# A nanobody against Acidianus ThiS

The surface this nanobody covered was built mostly from strands and adjoining loops, with exposed hydrophobic side chains flanked by lysines and acidic residues. It belonged to ThiS, a thiamine biosynthesis protein from Acidianus. All the structures were computed, and every verdict on binding came from a prediction about the interface, with nothing measured.

Target: MKIKIFLLKENLVKEMEMPNNSKVKDLIKALGFTVQGTVVLRDGTPIVEEENLMPEDKITVILTATGG

Starting nanobody: DVQLVESGGGLVQPGGSLRLSCAASGRTSDIVLMGWFRQAPGKAREFVVAISRNGFTADAVSLEGRFTISRDNAKNTVYLQINSLRPEDTAVYYCASLEFYWGGDWEDAKPNMYWGQGTLVTVSS

Co-folded model of the target and the binder:
Amino acid sequence: MKIKIFLLKENLVKEMEMPNNSKVKDLIKALGFTVQGTVVLRDGTPIVEEENLMPEDKITVILTATGG
Amino acid sequence: DVQLVESGGGLVQPGGSLRLSCAASGRTSDIVLMGWFRQAPGKAREFVVAISRNGFTADAVSLEGRFTISRDNAKNTVYLQINSLRPEDTAVYYCASLEFYWGGDWEDAKPNMYWGQGTLVTVSS
């Protein structure tokens, strides 16, 4: 499935292909971040790490911990 | 399509407080997130704090909760309350807004970040 990700800190858009049934935590790890240091929003609404990603999701990722 | 105007910057003493404002105008109905970044001389722009359309807030952990965002929906304005100011907080503070335009196919949907002109905060004894 395809999703669009806006990396807020980096001011950067990524499109990613994720396996079907991927969860938010799988996305966070694929980006190289930690769950504790990352906030993920779907259309401005926070979603938790156990939530399933949906095809054509529009995701904003906010890195709250200094990691790079 | 979106204009952001910051105000409230200035010179403050260490330990002081300051409140910055950012008024948004123009086409604001698609804004999903507003927030603050800062850039100190010779450094990269860094994230400070953001507030979503639904009122969720997130702040940079390194700032130890000294930076608080709030919003006045009637005025399309966000505020940044900065407490316990330190010399290392000296920077130009930028308001930013994020919109996702949904008026077409998902393939054409793009996030847009709009930036204000910045307001200088100087912390010095």

Numbering ran sequentially along each chain, without an antibody scheme. A script chose the changes, always in the binder, and each step was compared with the current lead, the best design up to that point.

## 1. Ser52Tyr + Ala58Glu

We began in CDR2, where Ser52 hydrogen-bonded to the backbone of target Gly44 and Ala58 rested on target Ile62. The variant was predicted to bind worse. No reliable pose emerged; a bulky ring beside the backbone, or a charge against isoleucine, could have been responsible.

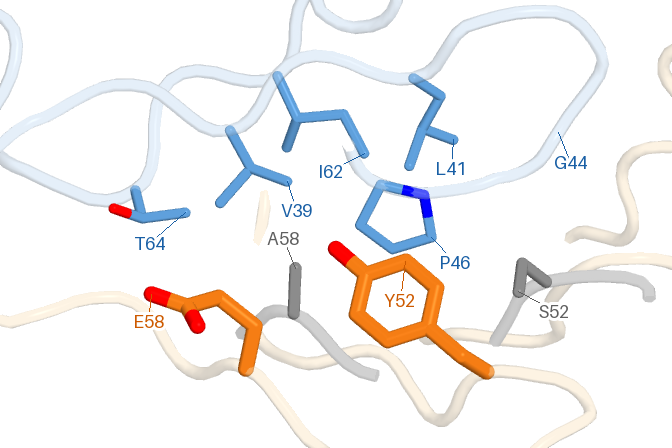
Ser52Tyr + Ala58Glu near target Gly44 and Ile62, with old side chains gray, new ones orange and target residues blue. Here and below, any dashes link polar atoms that lie close in one sampled model; the text follows the consensus of the predictions, so the two can differ.

## 2. Trp102Thr

In CDR3, Trp102 lay against target Lys58. Predicted binding stayed about the same. Threonine hardly reached the lysine, suggesting that the ring had contributed little.

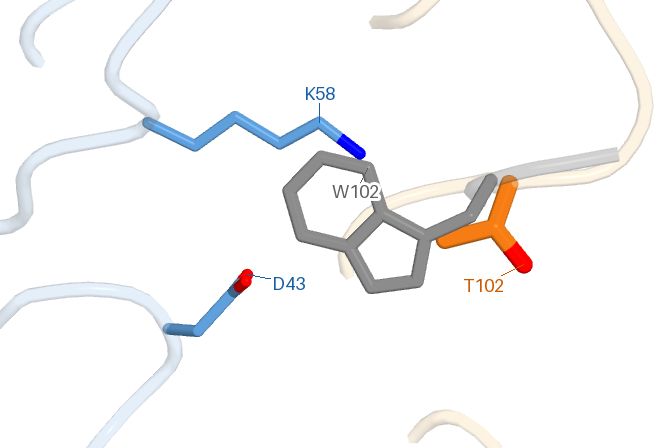
Trp102Thr with target Asp43 and Lys58.

## 3. Trp106Gln + Met113Ser

Both sat in CDR3. Trp106 spread across target Lys2, Ile3, Lys4, Glu15, Glu56 and Lys58, while Met113 covered target Phe6 and Leu8. This pair was predicted to bind worse and could not be placed confidently. Both changes gave up nonpolar surface, so either might have mattered.

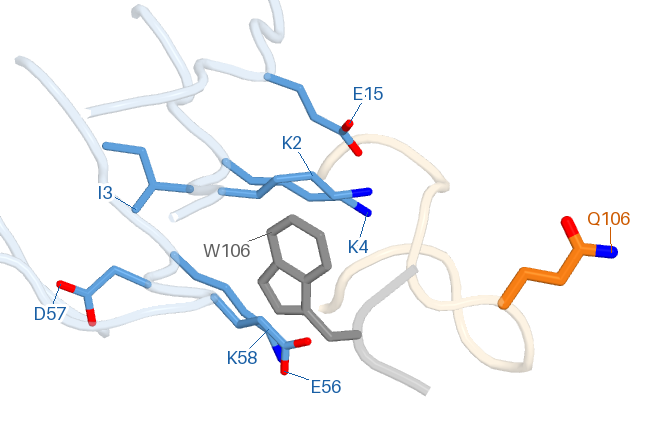
Trp106Gln overlaid on the earlier pose, near target Lys4, Glu56 and Lys58.

## 4. Ala109Val

Ala109, in CDR3, made a backbone hydrogen bond with target Lys4. With valine, the prediction barely moved. The bond, which needs no particular side chain, survived, and new packing on target Lys58 brought no evident benefit.

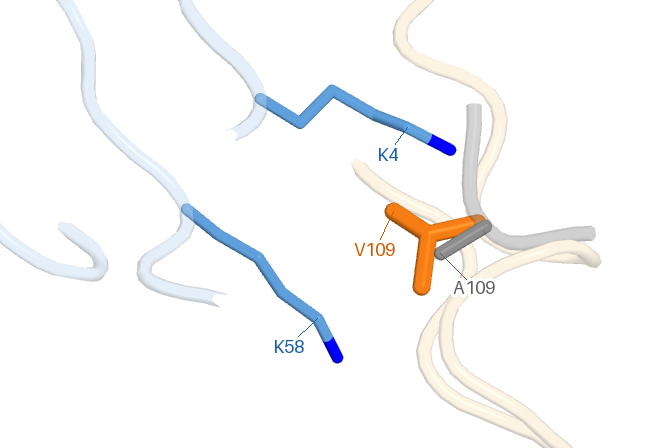
Ala109Val with target Lys4 and Lys58.

## 5. Leu33Ala + Pro111Val

Leu33 in CDR1 touched target Leu8, and Pro111 in CDR3 met target Phe6 and Val13. The result was predicted to bind far worse, and its pose was uncertain. Lost hydrophobic packing or a looser loop might have explained it.

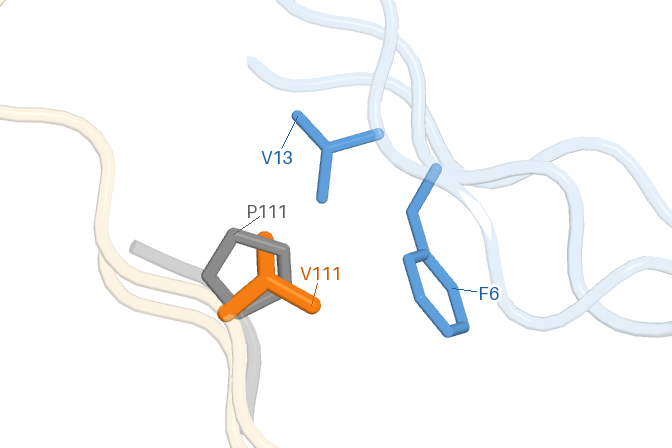
Pro111Val overlaid on the earlier pose, beside target Phe6 and Val13.

## 6. Asp108Glu

Asp108 in CDR3 only grazed target Lys4. Lengthening it left predicted binding essentially unchanged. Glutamate stayed just as peripheral, although binder Leu98 lost contact with target Thr60.

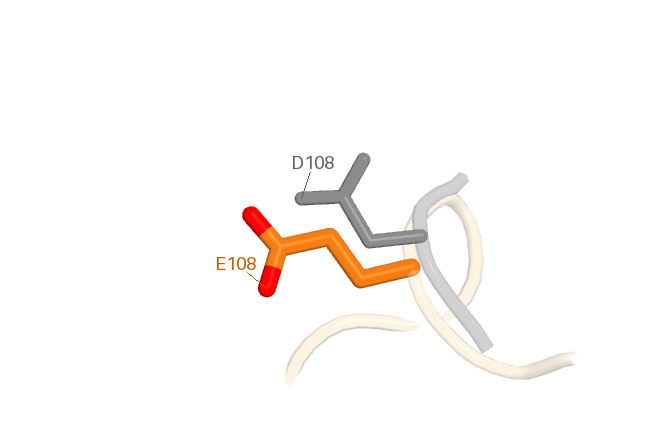
Asp108Glu, with no target residue close enough to draw.

## 7. Leu33Trp + Trp106Tyr

Here we enlarged the residue on target Leu8 and shrank the ring lying between target Lys4 and Lys58. The design was predicted to bind far worse. Without a dependable pose, crowding at the first site could not be distinguished from lost coverage at the second.

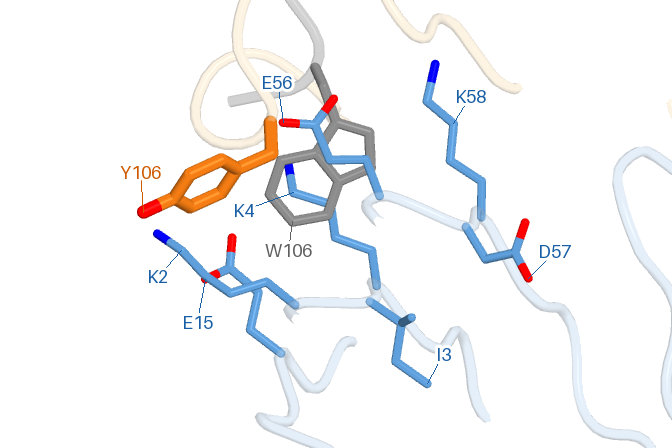
Trp106Tyr overlaid on the earlier pose, near target Lys4, Glu56 and Lys58.

## 8. Val32Leu + Phe100Trp

Val32 in CDR1 brushed target Asp43 and Gly44; Phe100 in CDR3 packed on target Phe6 and Lys58. This combination was predicted to bind better and became the current lead.

Leu32 reached target Asp43. Trp100 kept the old contacts, extended to target Lys4 and hydrogen-bonded to target Thr60, while binder Asn54 lost its bond to target Thr45. An indole offers both a broad face and a hydrogen-bond donor, which plausibly suited this mixed patch, but neither change was tested alone.

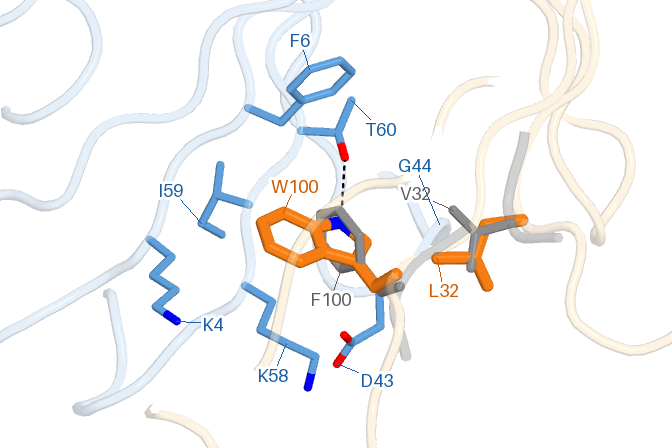
Val32Leu + Phe100Trp with target Lys4, Phe6, Asp43, Lys58 and Thr60.

## 9. Trp100Asp + Met113Gly

Trp100 and Met113 both covered target Phe6, with the methionine also on target Leu8. Replacing them gave a design predicted to bind far worse, with no trustworthy pose. Aspartate and glycine probably left that hydrophobic patch poorly covered.

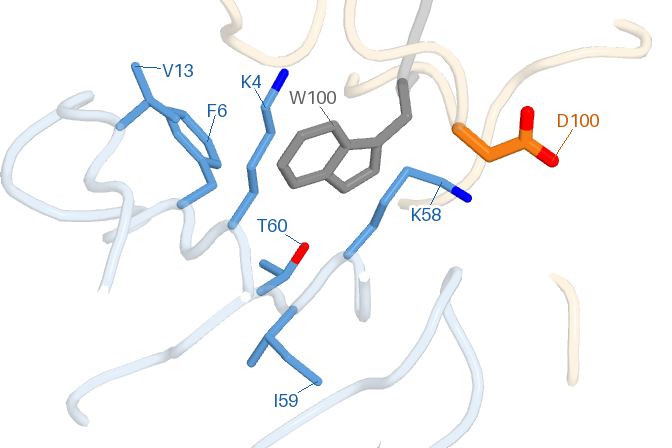
Trp100Asp overlaid on the earlier pose, near target Phe6, Lys58 and Thr60.

## 10. Leu98Tyr + Met113Leu

Leu98 in CDR3 packed on target Phe6 and Thr60, and Met113 on target Phe6 and Leu8. The new pair was predicted to bind worse. Tyr98 kept its packing and hydrogen-bonded to target Thr60, but Trp100 lost its own bond there. Leu113 moved to target Asn11, and binder Leu33 left target Leu8. Apparently one hydrogen bond was merely traded for another while hydrophobic coverage shrank.

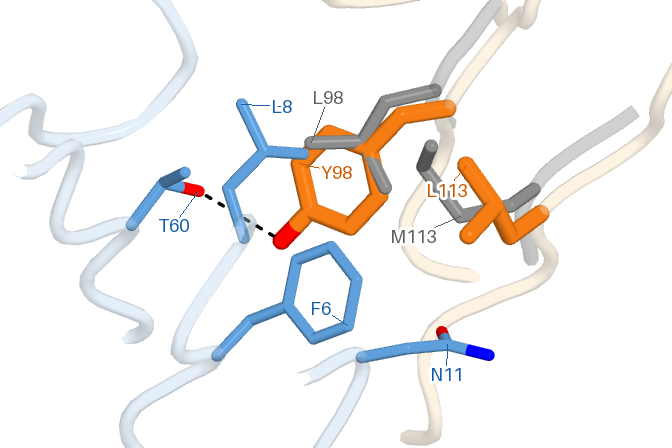
Leu98Tyr + Met113Leu with target Phe6, Leu8, Asn11 and Thr60.

## 11. Leu33Arg + Ser52Val

In the current lead, Leu33 touched target Leu8 and Leu41, while Ser52 scarcely met target Gly44. The variant was predicted to bind far worse and found no convincing pose. A long, charged side chain between leucines was a likely cause, though valine may have contributed.

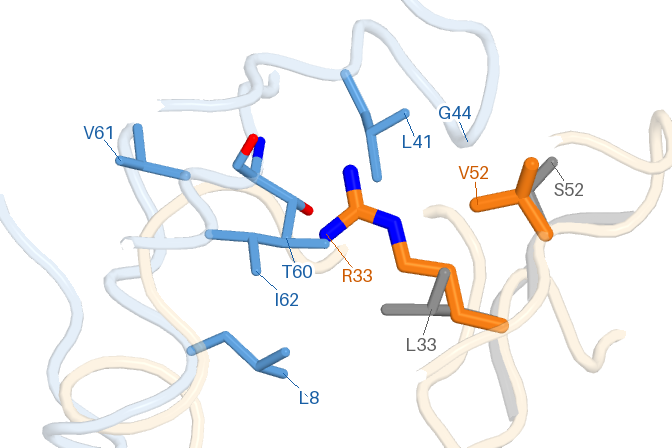
Leu33Arg + Ser52Val overlaid on the earlier pose, near target Leu8, Leu41 and Gly44.

## 12. Ala58Val + Pro111Val

Binder Ala58 now only skimmed target Val39, Ile62 and Thr64; Pro111 still sat on target Phe6 and Val13. The design was predicted to bind about as well as before. Val58 packed on target Val39 and Ile62, and Val111 kept proline's partners. CDR2 regained hydrogen bonds to target Gly44 and Thr45, perhaps offset by lost packing on target Leu8 and Thr60.

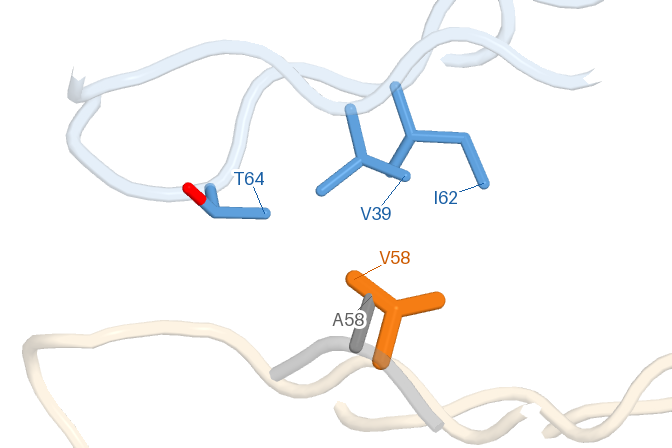
Ala58Val with target Val39, Ile62 and Thr64.

## 13. Pro111Val

Next, the proline on target Phe6 and Val13 was changed alone. Predicted binding again held level. Valine kept both contacts, and the same shifts appeared elsewhere, so Ala58Val had added little. This also pointed to Leu33Ala as the problem in step 5, albeit on a different lead.

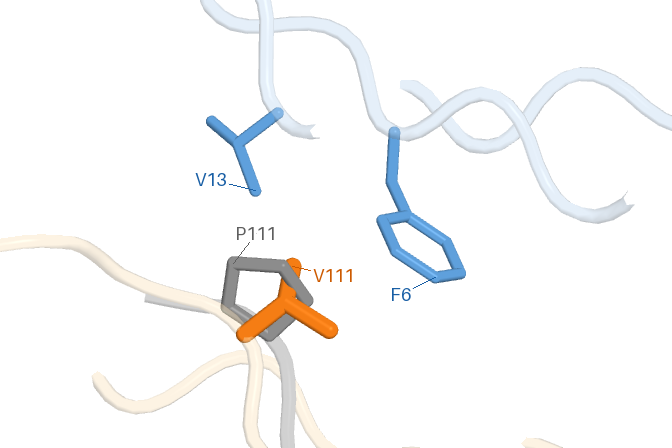
Pro111Val with target Phe6 and Val13.

## 14. Leu32Gly + Leu33Val

In CDR1, Leu32 rested on target Asp43 and Leu33 on target Leu8 and Leu41. Shortened at both, the binder was predicted to bind worse. Gly32 barely reached target Gly44, and Val33 only grazed target Leu41, suggesting packing lost with nothing to replace it.

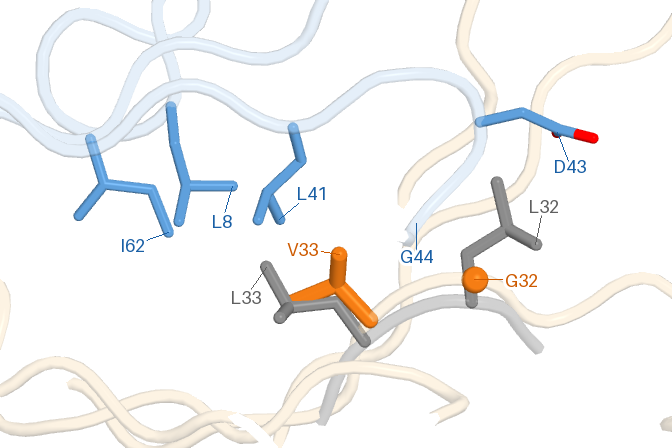
Leu32Gly + Leu33Val with target Leu8, Leu41, Asp43 and Gly44.

## 15. Trp106Tyr

Trp106 spanned target Lys2, Ile3, Lys4, Glu56 and Lys58, with hydrogen bonds to the target backbone. Tyrosine made little difference to predicted binding. It lost target Lys2 but kept most of the packing and bonded to the backbone of target Lys4 and Asp57. Either ring seemed adequate, making Leu33Trp the likelier culprit in step 7.

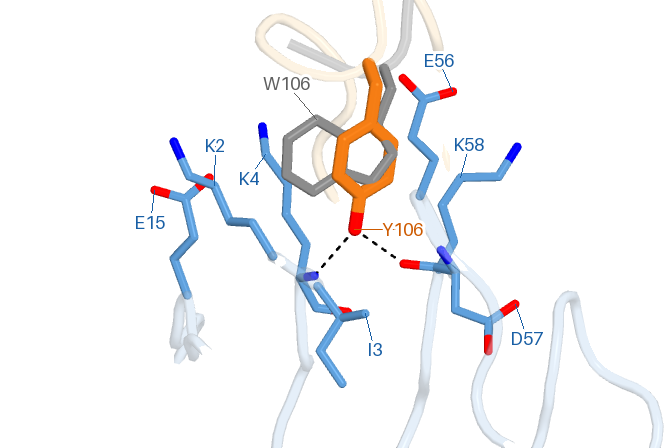
Trp106Tyr with target Lys2, Lys4, Asp57 and Lys58.

## 16. Trp102Asp

By now Trp102 made only glancing contact with target Lys58. The aspartate variant was predicted to bind better and took over as the current lead. Asp102 formed a salt bridge with that lysine. Since neutral threonine had made no difference earlier, the charge was the likely reason.

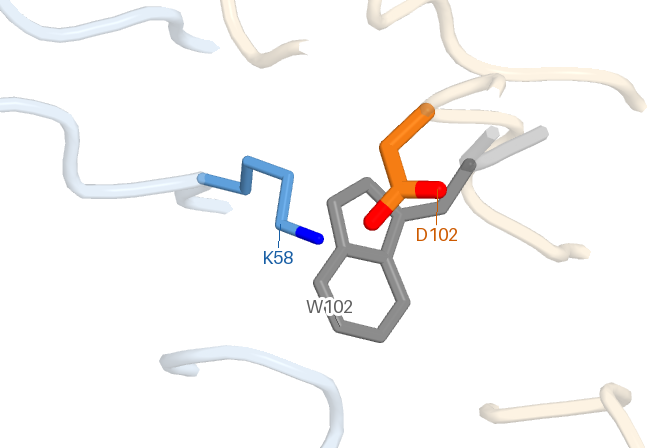
Trp102Asp with target Lys58.

## 17. Leu33Pro + Pro111Phe

Leu33 packed on target Leu8 and Leu41, and Pro111 on target Phe6 and Val13. Together, the changes gave a design predicted to bind better, and both were kept.

The pose shifted. Pro33 settled on target Gly44, Phe111 lay against target Phe6 and Thr60, and CDR2 gained packing on target Thr45 and Pro46, while Leu32 left target Asp43. Aromatic packing in this new arrangement may have compensated for losing the leucine, but neither change could be credited alone.

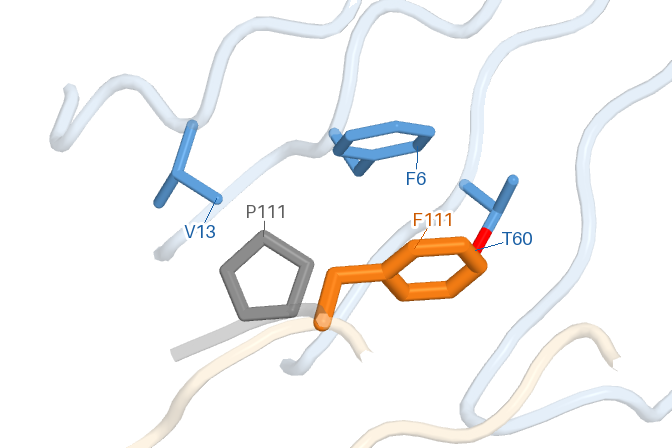
Pro111Phe with target Phe6, Val13 and Thr60.

## What this target wants

The best design carried Val32Leu + Leu33Pro + Phe100Trp + Trp102Asp + Pro111Phe. It was predicted to bind far better than the start, with a confidently modelled interface.

Its sequence: DVQLVESGGGLVQPGGSLRLSCAASGRTSDILPMGWFRQAPGKAREFVVAISRNGFTADAVSLEGRFTISRDNAKNTVYLQINSLRPEDTAVYYCASLEWYDGGDWEDAKFNMYWGQGTLVTVSS

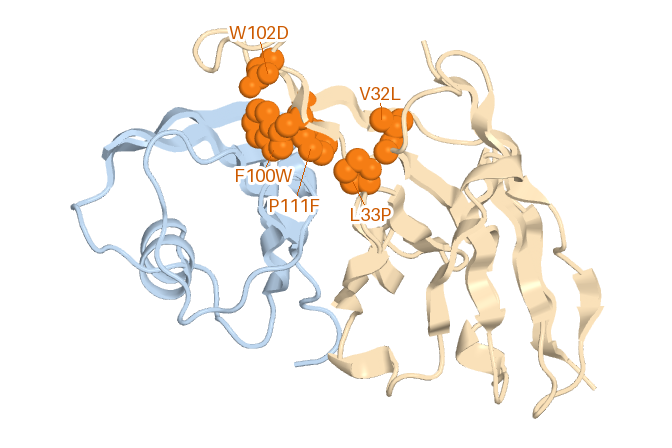
The final complex, with the target pale blue, the binder pale orange and side chains differing from the start as orange spheres.

The predictions favored large nonpolar side chains around target Phe6: Trp100, which also hydrogen-bonded to target Ile59 and Thr60, together with Phe111 and Met113. They favored an acid at binder position 102, facing target Lys58, and accepted tryptophan or tyrosine at 106, along target Lys4. Framework Phe37 and Phe47, never varied, covered target Leu8, Val39 and Ile62.

At binder position 33, the predictions favored leucine, or proline alongside Phe111 in the shifted pose. Designs with alanine, valine, tryptophan or arginine there fared worse, as did those replacing Ser52 or Met113 or putting aspartate at 100, though always with a second change. Overall, the models favored keeping the hydrophobic center covered and placing charge at its edge, opposite a complementary partner.